The binder, an antibody Fv, covers a stretch of strands and loops and one side of a neighbouring helix on a HypC/HybG/HupF family hydrogenase formation chaperone.

Target: MCLAFPARLVELGPDGHEGVVELWGVKRKVSLALVDKSKLIPGRTYVVVHAGFAISILDEEEAKRTLELLDEVLAEARSA

Starting design: VH: QVQLQQSGAELVKPGASVKLSCKASGYSILSGSMNWVRQRPEQGLEWIGWIQSFFGETQYNEKFKGKATLTTDTSSSTAYMQLSRLTSEDSAVYFCARLNMVDDREYWGQGTLVTVSA VL: DIVMTQSPATLSVTPGDRVSLSCRASQSIGQLLHWYQQKSHESPRLLIKYASQLESGIPSRFSGSGSGSDFTLSINSVEPEDVGVYYCQNYYSTPYTFGAGTKLELK

A model of the two together, with the target as the first chain:
């Protein structure tokens, strides 16, 4: 899983099979077929997205750490 | 410390173009999105568009397509908005705002006044 | 475009009052609604994101509620520093339109 990214679930489709996620303001449709739909809360839940699928659910602490790590990597790459 | 520093006021003639700048410090300009908002005295806030540099994506309010062009320069950590074919209706304060940051905060510039006067 | 309708246009209050500001979207936007405060001669400040999530650093007297097309910003005890204009914003789809604002003033 080489380029999976964390994203916030912002919309849940009517039957829960699809949703909309957001990272840094970019919204994308994703399939929710691979995750436990009972744990999805639009506006709060973060997921890991790969190849158009949500492949796992992050708790809030994991999501914040992952996003902070991404920002640190981007900041270090620019300062080099 | 995240800051957005916008360029100074502009006084321009109808038909001209102007390029406004918004310099970011703190987090990488590649993260979050840079949004632009116009405020005319009687019409409140108008969303112009956003640019996201990591994904290379822009979105515009259709009202501003052809009027506004959003770009970024990652080496100077600066976002730009070029406004073309200015008319008196474009006289306003223009804000940049950095949204969707990792700390869940929004950051706003101080605004740039553009006055279009014959 | 999604039209955001705010009411009332102006709300005159006494410090300590509990107030509610209304925002209605022209279609369902789920919870994708933000609230901003703008004080005179300042940039807008985010108060509430995603209808109900209080922004870091915003006093807890502010709260947001609603989903779908009807939303409310509440201030449970107004302070003099709360004077200003309050805007709701559609964050469901571009253009991310704002309402016309509610002006909160003392007295």

Numbering is sequential along each chain, with binder residues labelled VH or VL. VH lies over the target's W24 loop and the helix bearing D71 and L74, while VL meets target R8, V10, E11, E22, K27 and R44. All structures and changes in binding described here are computed, not measured.

## Step 1: VH G32F

The VH G32F variant's affinity is estimated to be lower than that of the running best, the starting design. The new CDR-H1 ring only grazes target W24, as glycine did, while VH N100 stops packing on target W24 and G25. The added bulk seems to displace neighbours without finding a pocket.

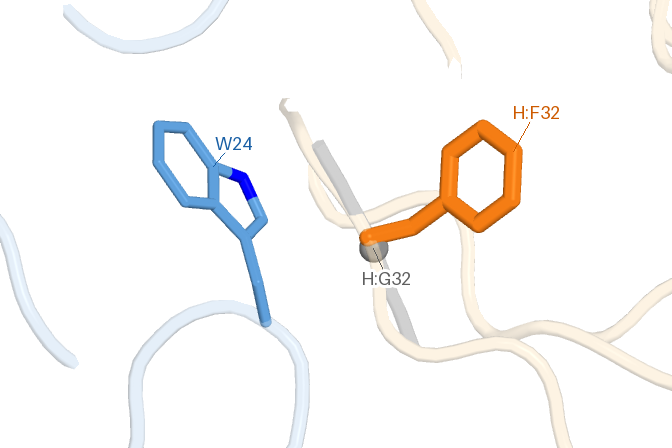
VH G32F beside target W24, with the old side chain gray, the new one orange and target residues blue. The close-ups each come from a single predicted structure, whose polar contacts are dashed; the text follows the consensus of the predictions, so the two can differ.

## Step 2: VH D104E and VL L32V

Together, VH D104E and VL L32V are predicted to be about level with the running best. The longer CDR-H3 acid keeps the salt bridge to target R8 and trades the one to K64 for a hydrogen bond to Y46. Valine packs on target V10 as leucine did. Neither edit is kept.

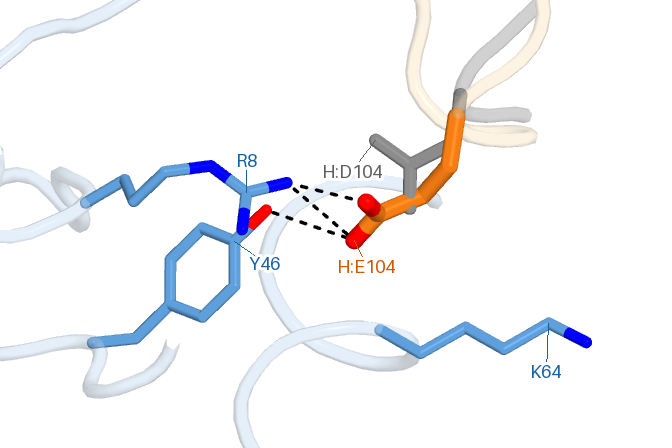
VH D104E with target R8, Y46 and K64.

## Step 3: VH N100D

Following VH N100D, the complex shows essentially unchanged predicted binding. Asparagine packs on target W24 and G25 and hydrogen-bonds to the G25 backbone; aspartate gives this up and sits near the like-charged target D71. New packing by VH M101 on target L23 and W24 may compensate. The edit is not kept.

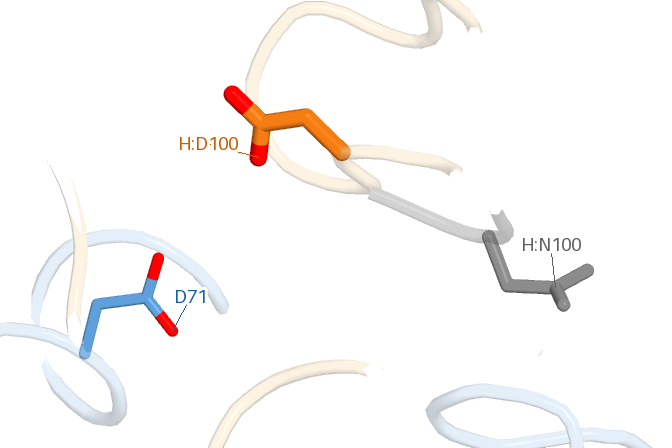
VH N100D near target D71, with the old binder laid onto the new pose.

## Step 4: VL Y96D

With VL Y96D, modelled binding weakens. The CDR-L3 tyrosine hydrogen-bonds to target K27, whereas aspartate makes no lasting target contact. Its charge suits a lysine, but it is probably too short to reach.

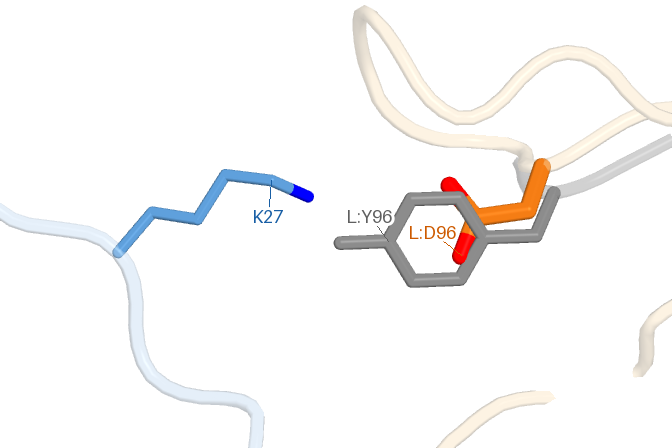
VL Y96D with target K27.

## Step 5: VL L32Y

With VL L32Y introduced, the expected affinity falls. Leucine in CDR-L1 packs on target V10; tyrosine instead packs on and hydrogen-bonds to target R8, and several VH contacts rearrange. A compact aliphatic side chain seems to suit this spot better.

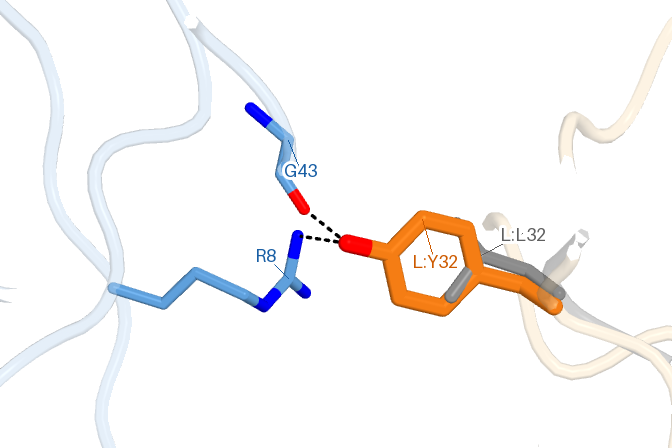
VL L32Y with target R8 and G43, with the old binder laid onto the new pose.

## Step 6: VL Q53N

Following VL Q53N, the complex is predicted to be more stable. Both amides at this CDR-L2 position hydrogen-bond to the target G43 backbone and pack on R44, so the local contacts do not explain the gain. Elsewhere, VH M101 settles onto target L23 and W24, although that also happens in step 3 without benefit. This variant becomes the running best.

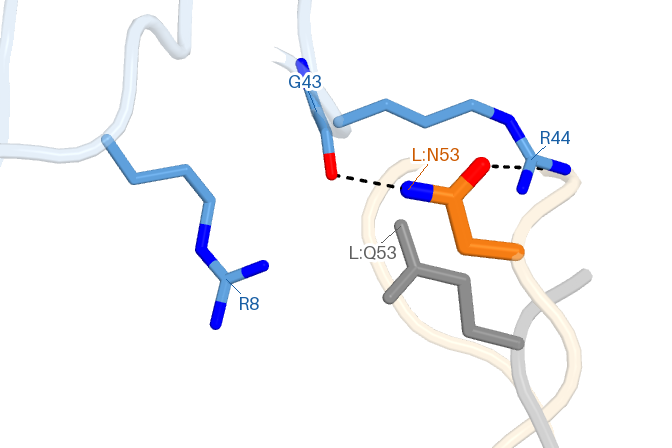
VL Q53N with target R8, G43 and R44.

## Step 7: VH N100R and VH M101R

The variant with VH N100R and VH M101R is estimated to have far lower affinity than the running best. Methionine packs among target L23, W24, Y46 and L67, but its replacement only brushes W24 and D71. At VH 100, a faint touch on target D71 gives way to no stable contact. Two long, positive side chains may be hard to accommodate beside this largely hydrophobic patch, though their effects cannot be separated.

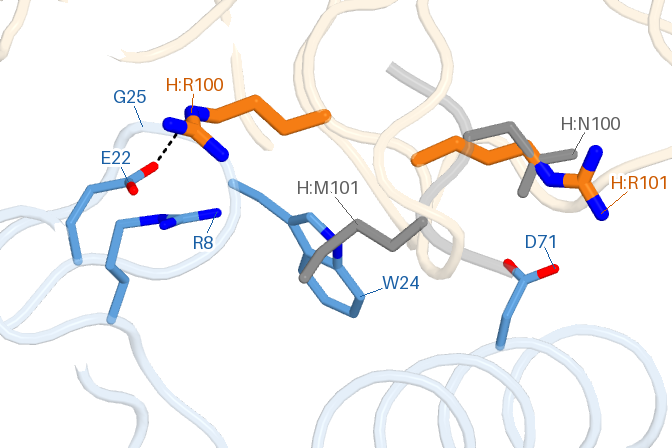
VH N100R and M101R with target R8, E22, W24, G25 and D71, with the old binder laid onto the new pose.

## Step 8: VH L30V

VH L30V is probably indistinguishable from the running best in predicted binding. Valine packs on target L74 just as leucine does, so a smaller hydrophobic side chain appears sufficient against the helix. Leucine stays.

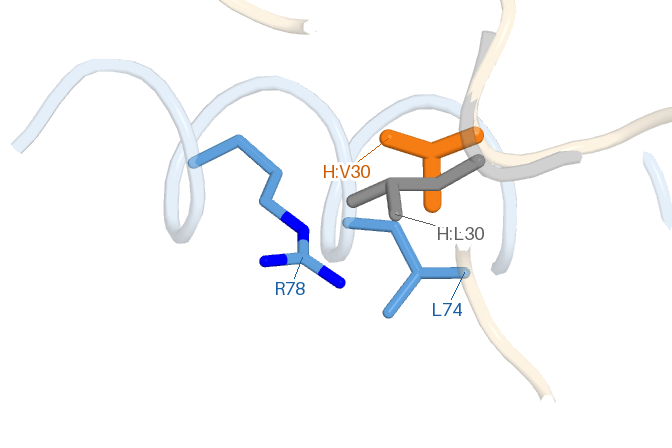
VH L30V with target L74 and R78.

## Step 9: VH S31N and VH E57P

Following VH S31N and VH E57P, the complex shows impaired binding in the model. Asparagine still packs on target W24 but loses serine's hydrogen bond to D71 and its backbone hydrogen bond to W24. Proline removes the CDR-H2 salt bridge to target R28. Either loss could account for the result.

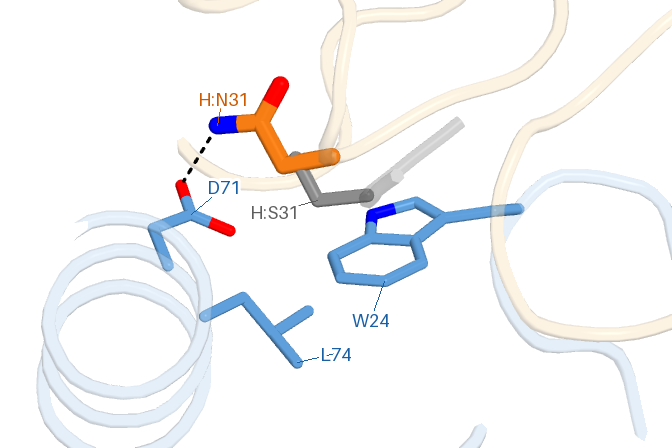
VH S31N with target W24, D71 and L74.

## Step 10: VH M101D

With VH M101D, computed binding holds steady. Aspartate gives up methionine's packing on target L23, Y46 and L67, but stays against W24 and hydrogen-bonds to its backbone. That bond may offset the lost packing, which suggests the position need not be hydrophobic. Methionine stays.

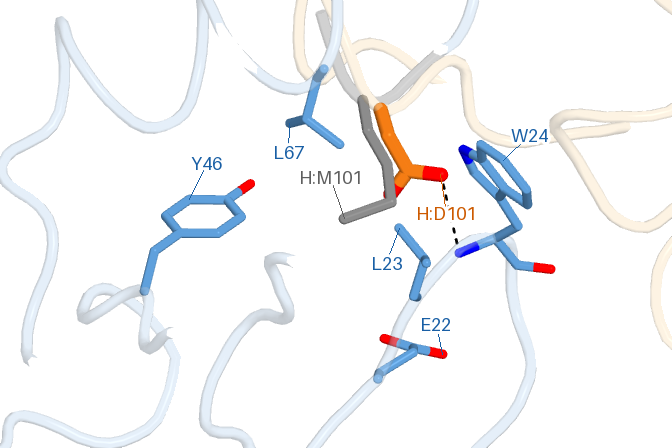
VH M101D with target E22, L23, W24, Y46 and L67.

## Step 11: VL Y92R

With VL Y92R introduced, the predicted affinity rises. In the running best, this CDR-L3 tyrosine only skims target E11 and K27. Arginine packs against E11 and forms a salt bridge with it, so the gain likely comes from giving that acid a charged partner. The edit joins VL Q53N in the running best.

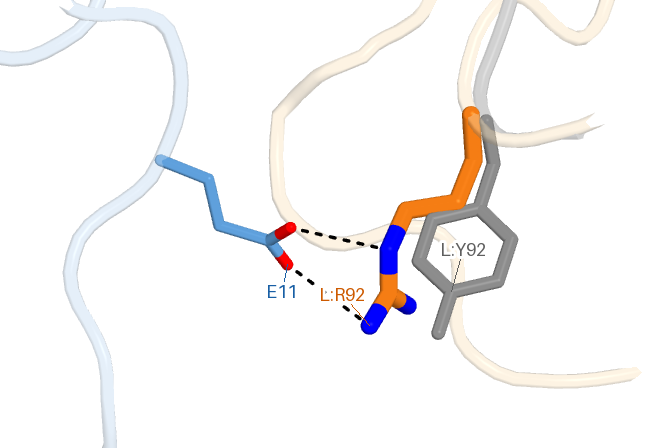
VL Y92R with target E11.

## Step 12: VL Y91W

Following VL Y91W, the modelled complex is much less stable. Tryptophan keeps tyrosine's hydrogen bond and packing with target E22 and the backbone hydrogen bond to K27, but no longer packs on K27. VL L32 also loses touch with target E11, and VH S31 loses its backbone bond to target W24. The larger ring may strain the fit, though these changes only partly explain so large a drop.

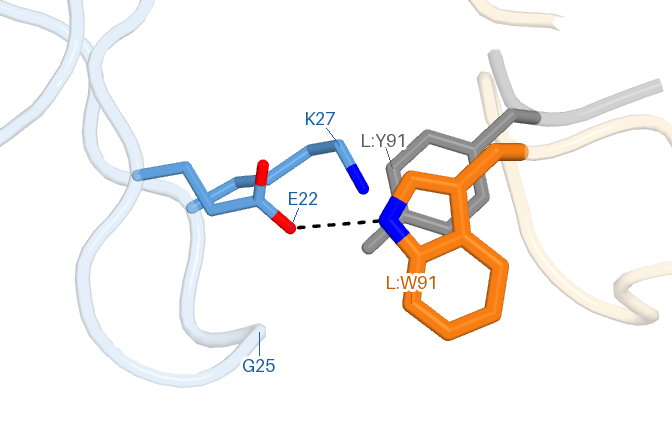
VL Y91W with target E22, G25 and K27.

## Step 13: VH S31D and VL Y50R

The variant with VH S31D and VL Y50R is estimated to bind far more weakly than the running best. It has no reliably predicted pose, so its contacts are unknown. Aspartate replaces a serine that hydrogen-bonds to the acidic target D71. Arginine replaces a CDR-L2 tyrosine that packs on target R8, V10 and G43 and hydrogen-bonds to E22. Like charges could repel at either site, against D71 or R8.

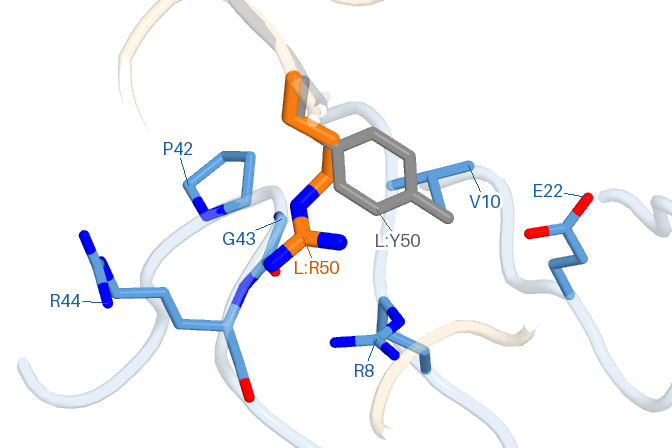
VL Y50R with target R8, V10, E22, P42, G43 and R44, with the variant laid onto the earlier design's pose.

## Step 14: VL Y96L

VL Y96L is predicted to bind much more loosely than the running best. Leucine cannot make the hydrogen bond to target K27 and finds no other steady contact, while VH M101 comes away from target L23 and W24. As with aspartate, tyrosine's reach and hydroxyl both seem to be missed.

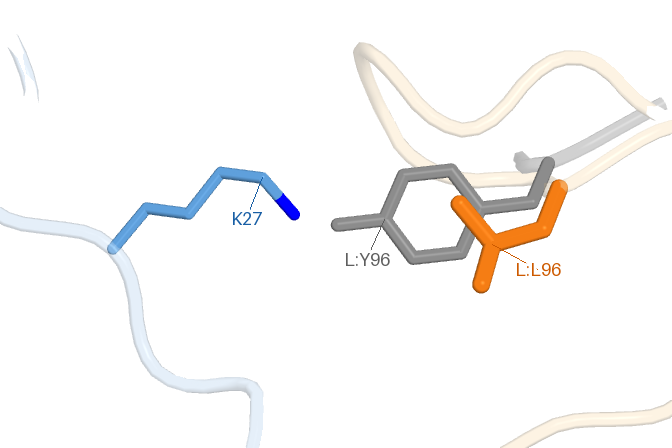
VL Y96L with target K27.

## Step 15: VH Y27G and VL Y50F

Following VH Y27G and VL Y50F, the complex shows improved predicted binding. Neither tyrosine nor glycine at VH 27 holds a target contact at this stage. Phenylalanine keeps the packing on target R8, V10 and G43 without the hydrogen bond to E22, suggesting that the ring matters more than the hydroxyl. VH M101 gains packing on target Y46, but the contacts do not show which edit helps. Both enter the running best.

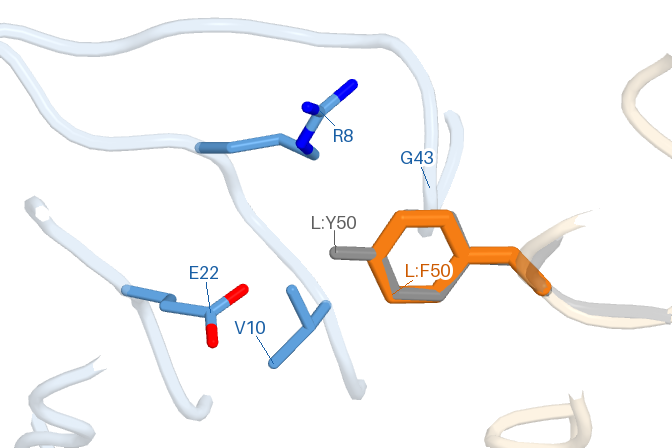
VL Y50F with target R8, V10, E22 and G43.

## Step 16: VH S31T

With VH S31T, expected binding stays about the same. Threonine retains the hydrogen bond to target D71 and the packing on W24, and adds packing on L74. The backbone bond to target W24 is lost, but VH S33 forms one. Either small hydroxyl side chain appears to serve, and serine stays.

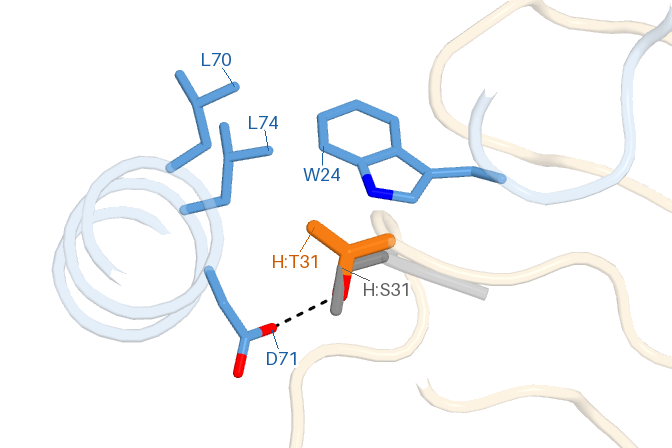
VH S31T with target W24, L70, D71 and L74.

## Step 17: VH L30I and VL Y96F

With VH L30I and VL Y96F introduced, the computed affinity falls. Isoleucine packs on target R78 instead of L74. Phenylalanine, lacking the hydroxyl, loses the hydrogen bond to target K27 and hardly reaches it. That loss fits the other edits at VL 96, but the isoleucine may contribute too.

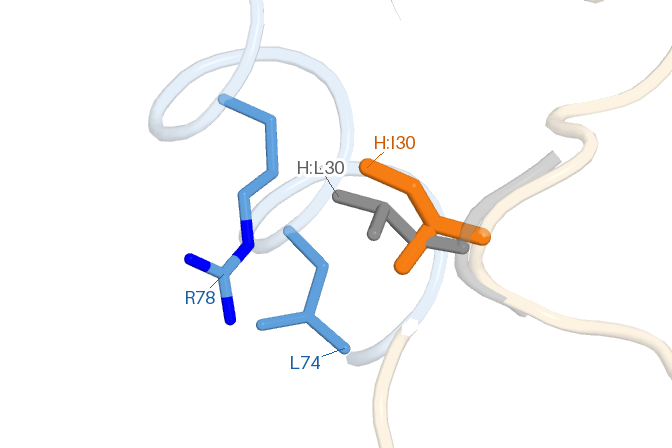
VH L30I with target L74 and R78.

## The final design

The best design overall comes from step 15 and carries VH Y27G, VL Y50F, VL Q53N and VL Y92R. It is predicted to bind far better than the start, with a confidently modelled interface.

Final design: VH: QVQLQQSGAELVKPGASVKLSCKASGGSILSGSMNWVRQRPEQGLEWIGWIQSFFGETQYNEKFKGKATLTTDTSSSTAYMQLSRLTSEDSAVYFCARLNMVDDREYWGQGTLVTVSA VL: DIVMTQSPATLSVTPGDRVSLSCRASQSIGQLLHWYQQKSHESPRLLIKFASNLESGIPSRFSGSGSGSDFTLSINSVEPEDVGVYYCQNYRSTPYTFGAGTKLELK

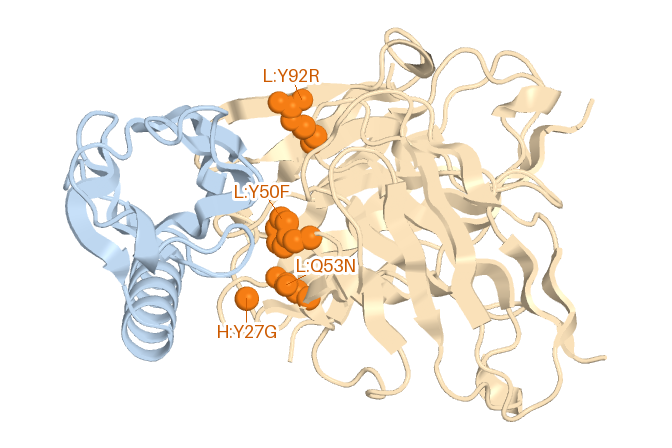
The final complex, with the target pale blue, the binder pale orange and side chains that differ from the start as orange spheres.

## What this target wants

On VL, the predictions favor tyrosines at 91 and 96 to hold target E22 and K27, and arginine at 92 to pair with target E11. They also favor asparagine at VL 53 against target G43 and R44, a compact aliphatic residue at VL 32 on target V10, and an aromatic ring at VL 50 over target R8 and V10. Phenylalanine serves there, though it is tested only alongside VH Y27G.

On VH, the modelled interface suits serine or threonine at 31 for target D71, leucine or valine at 30 for target L74, and acids at 57 and 104 for target R28 and R8. VH W50, Q52, F54 and F55 cover target L23, W24, V26 and L74, and VH V102 lies on the helix, but none of these is varied. VH 100 and 101 each tolerate aspartate.

The predictions argue against larger rings at VH 32, VL 32 and VL 91, against replacing VL Y96, and against paired arginines at VH 100 and 101. With less certainty, they also disfavor placing like charges beside target D71 and R8 together.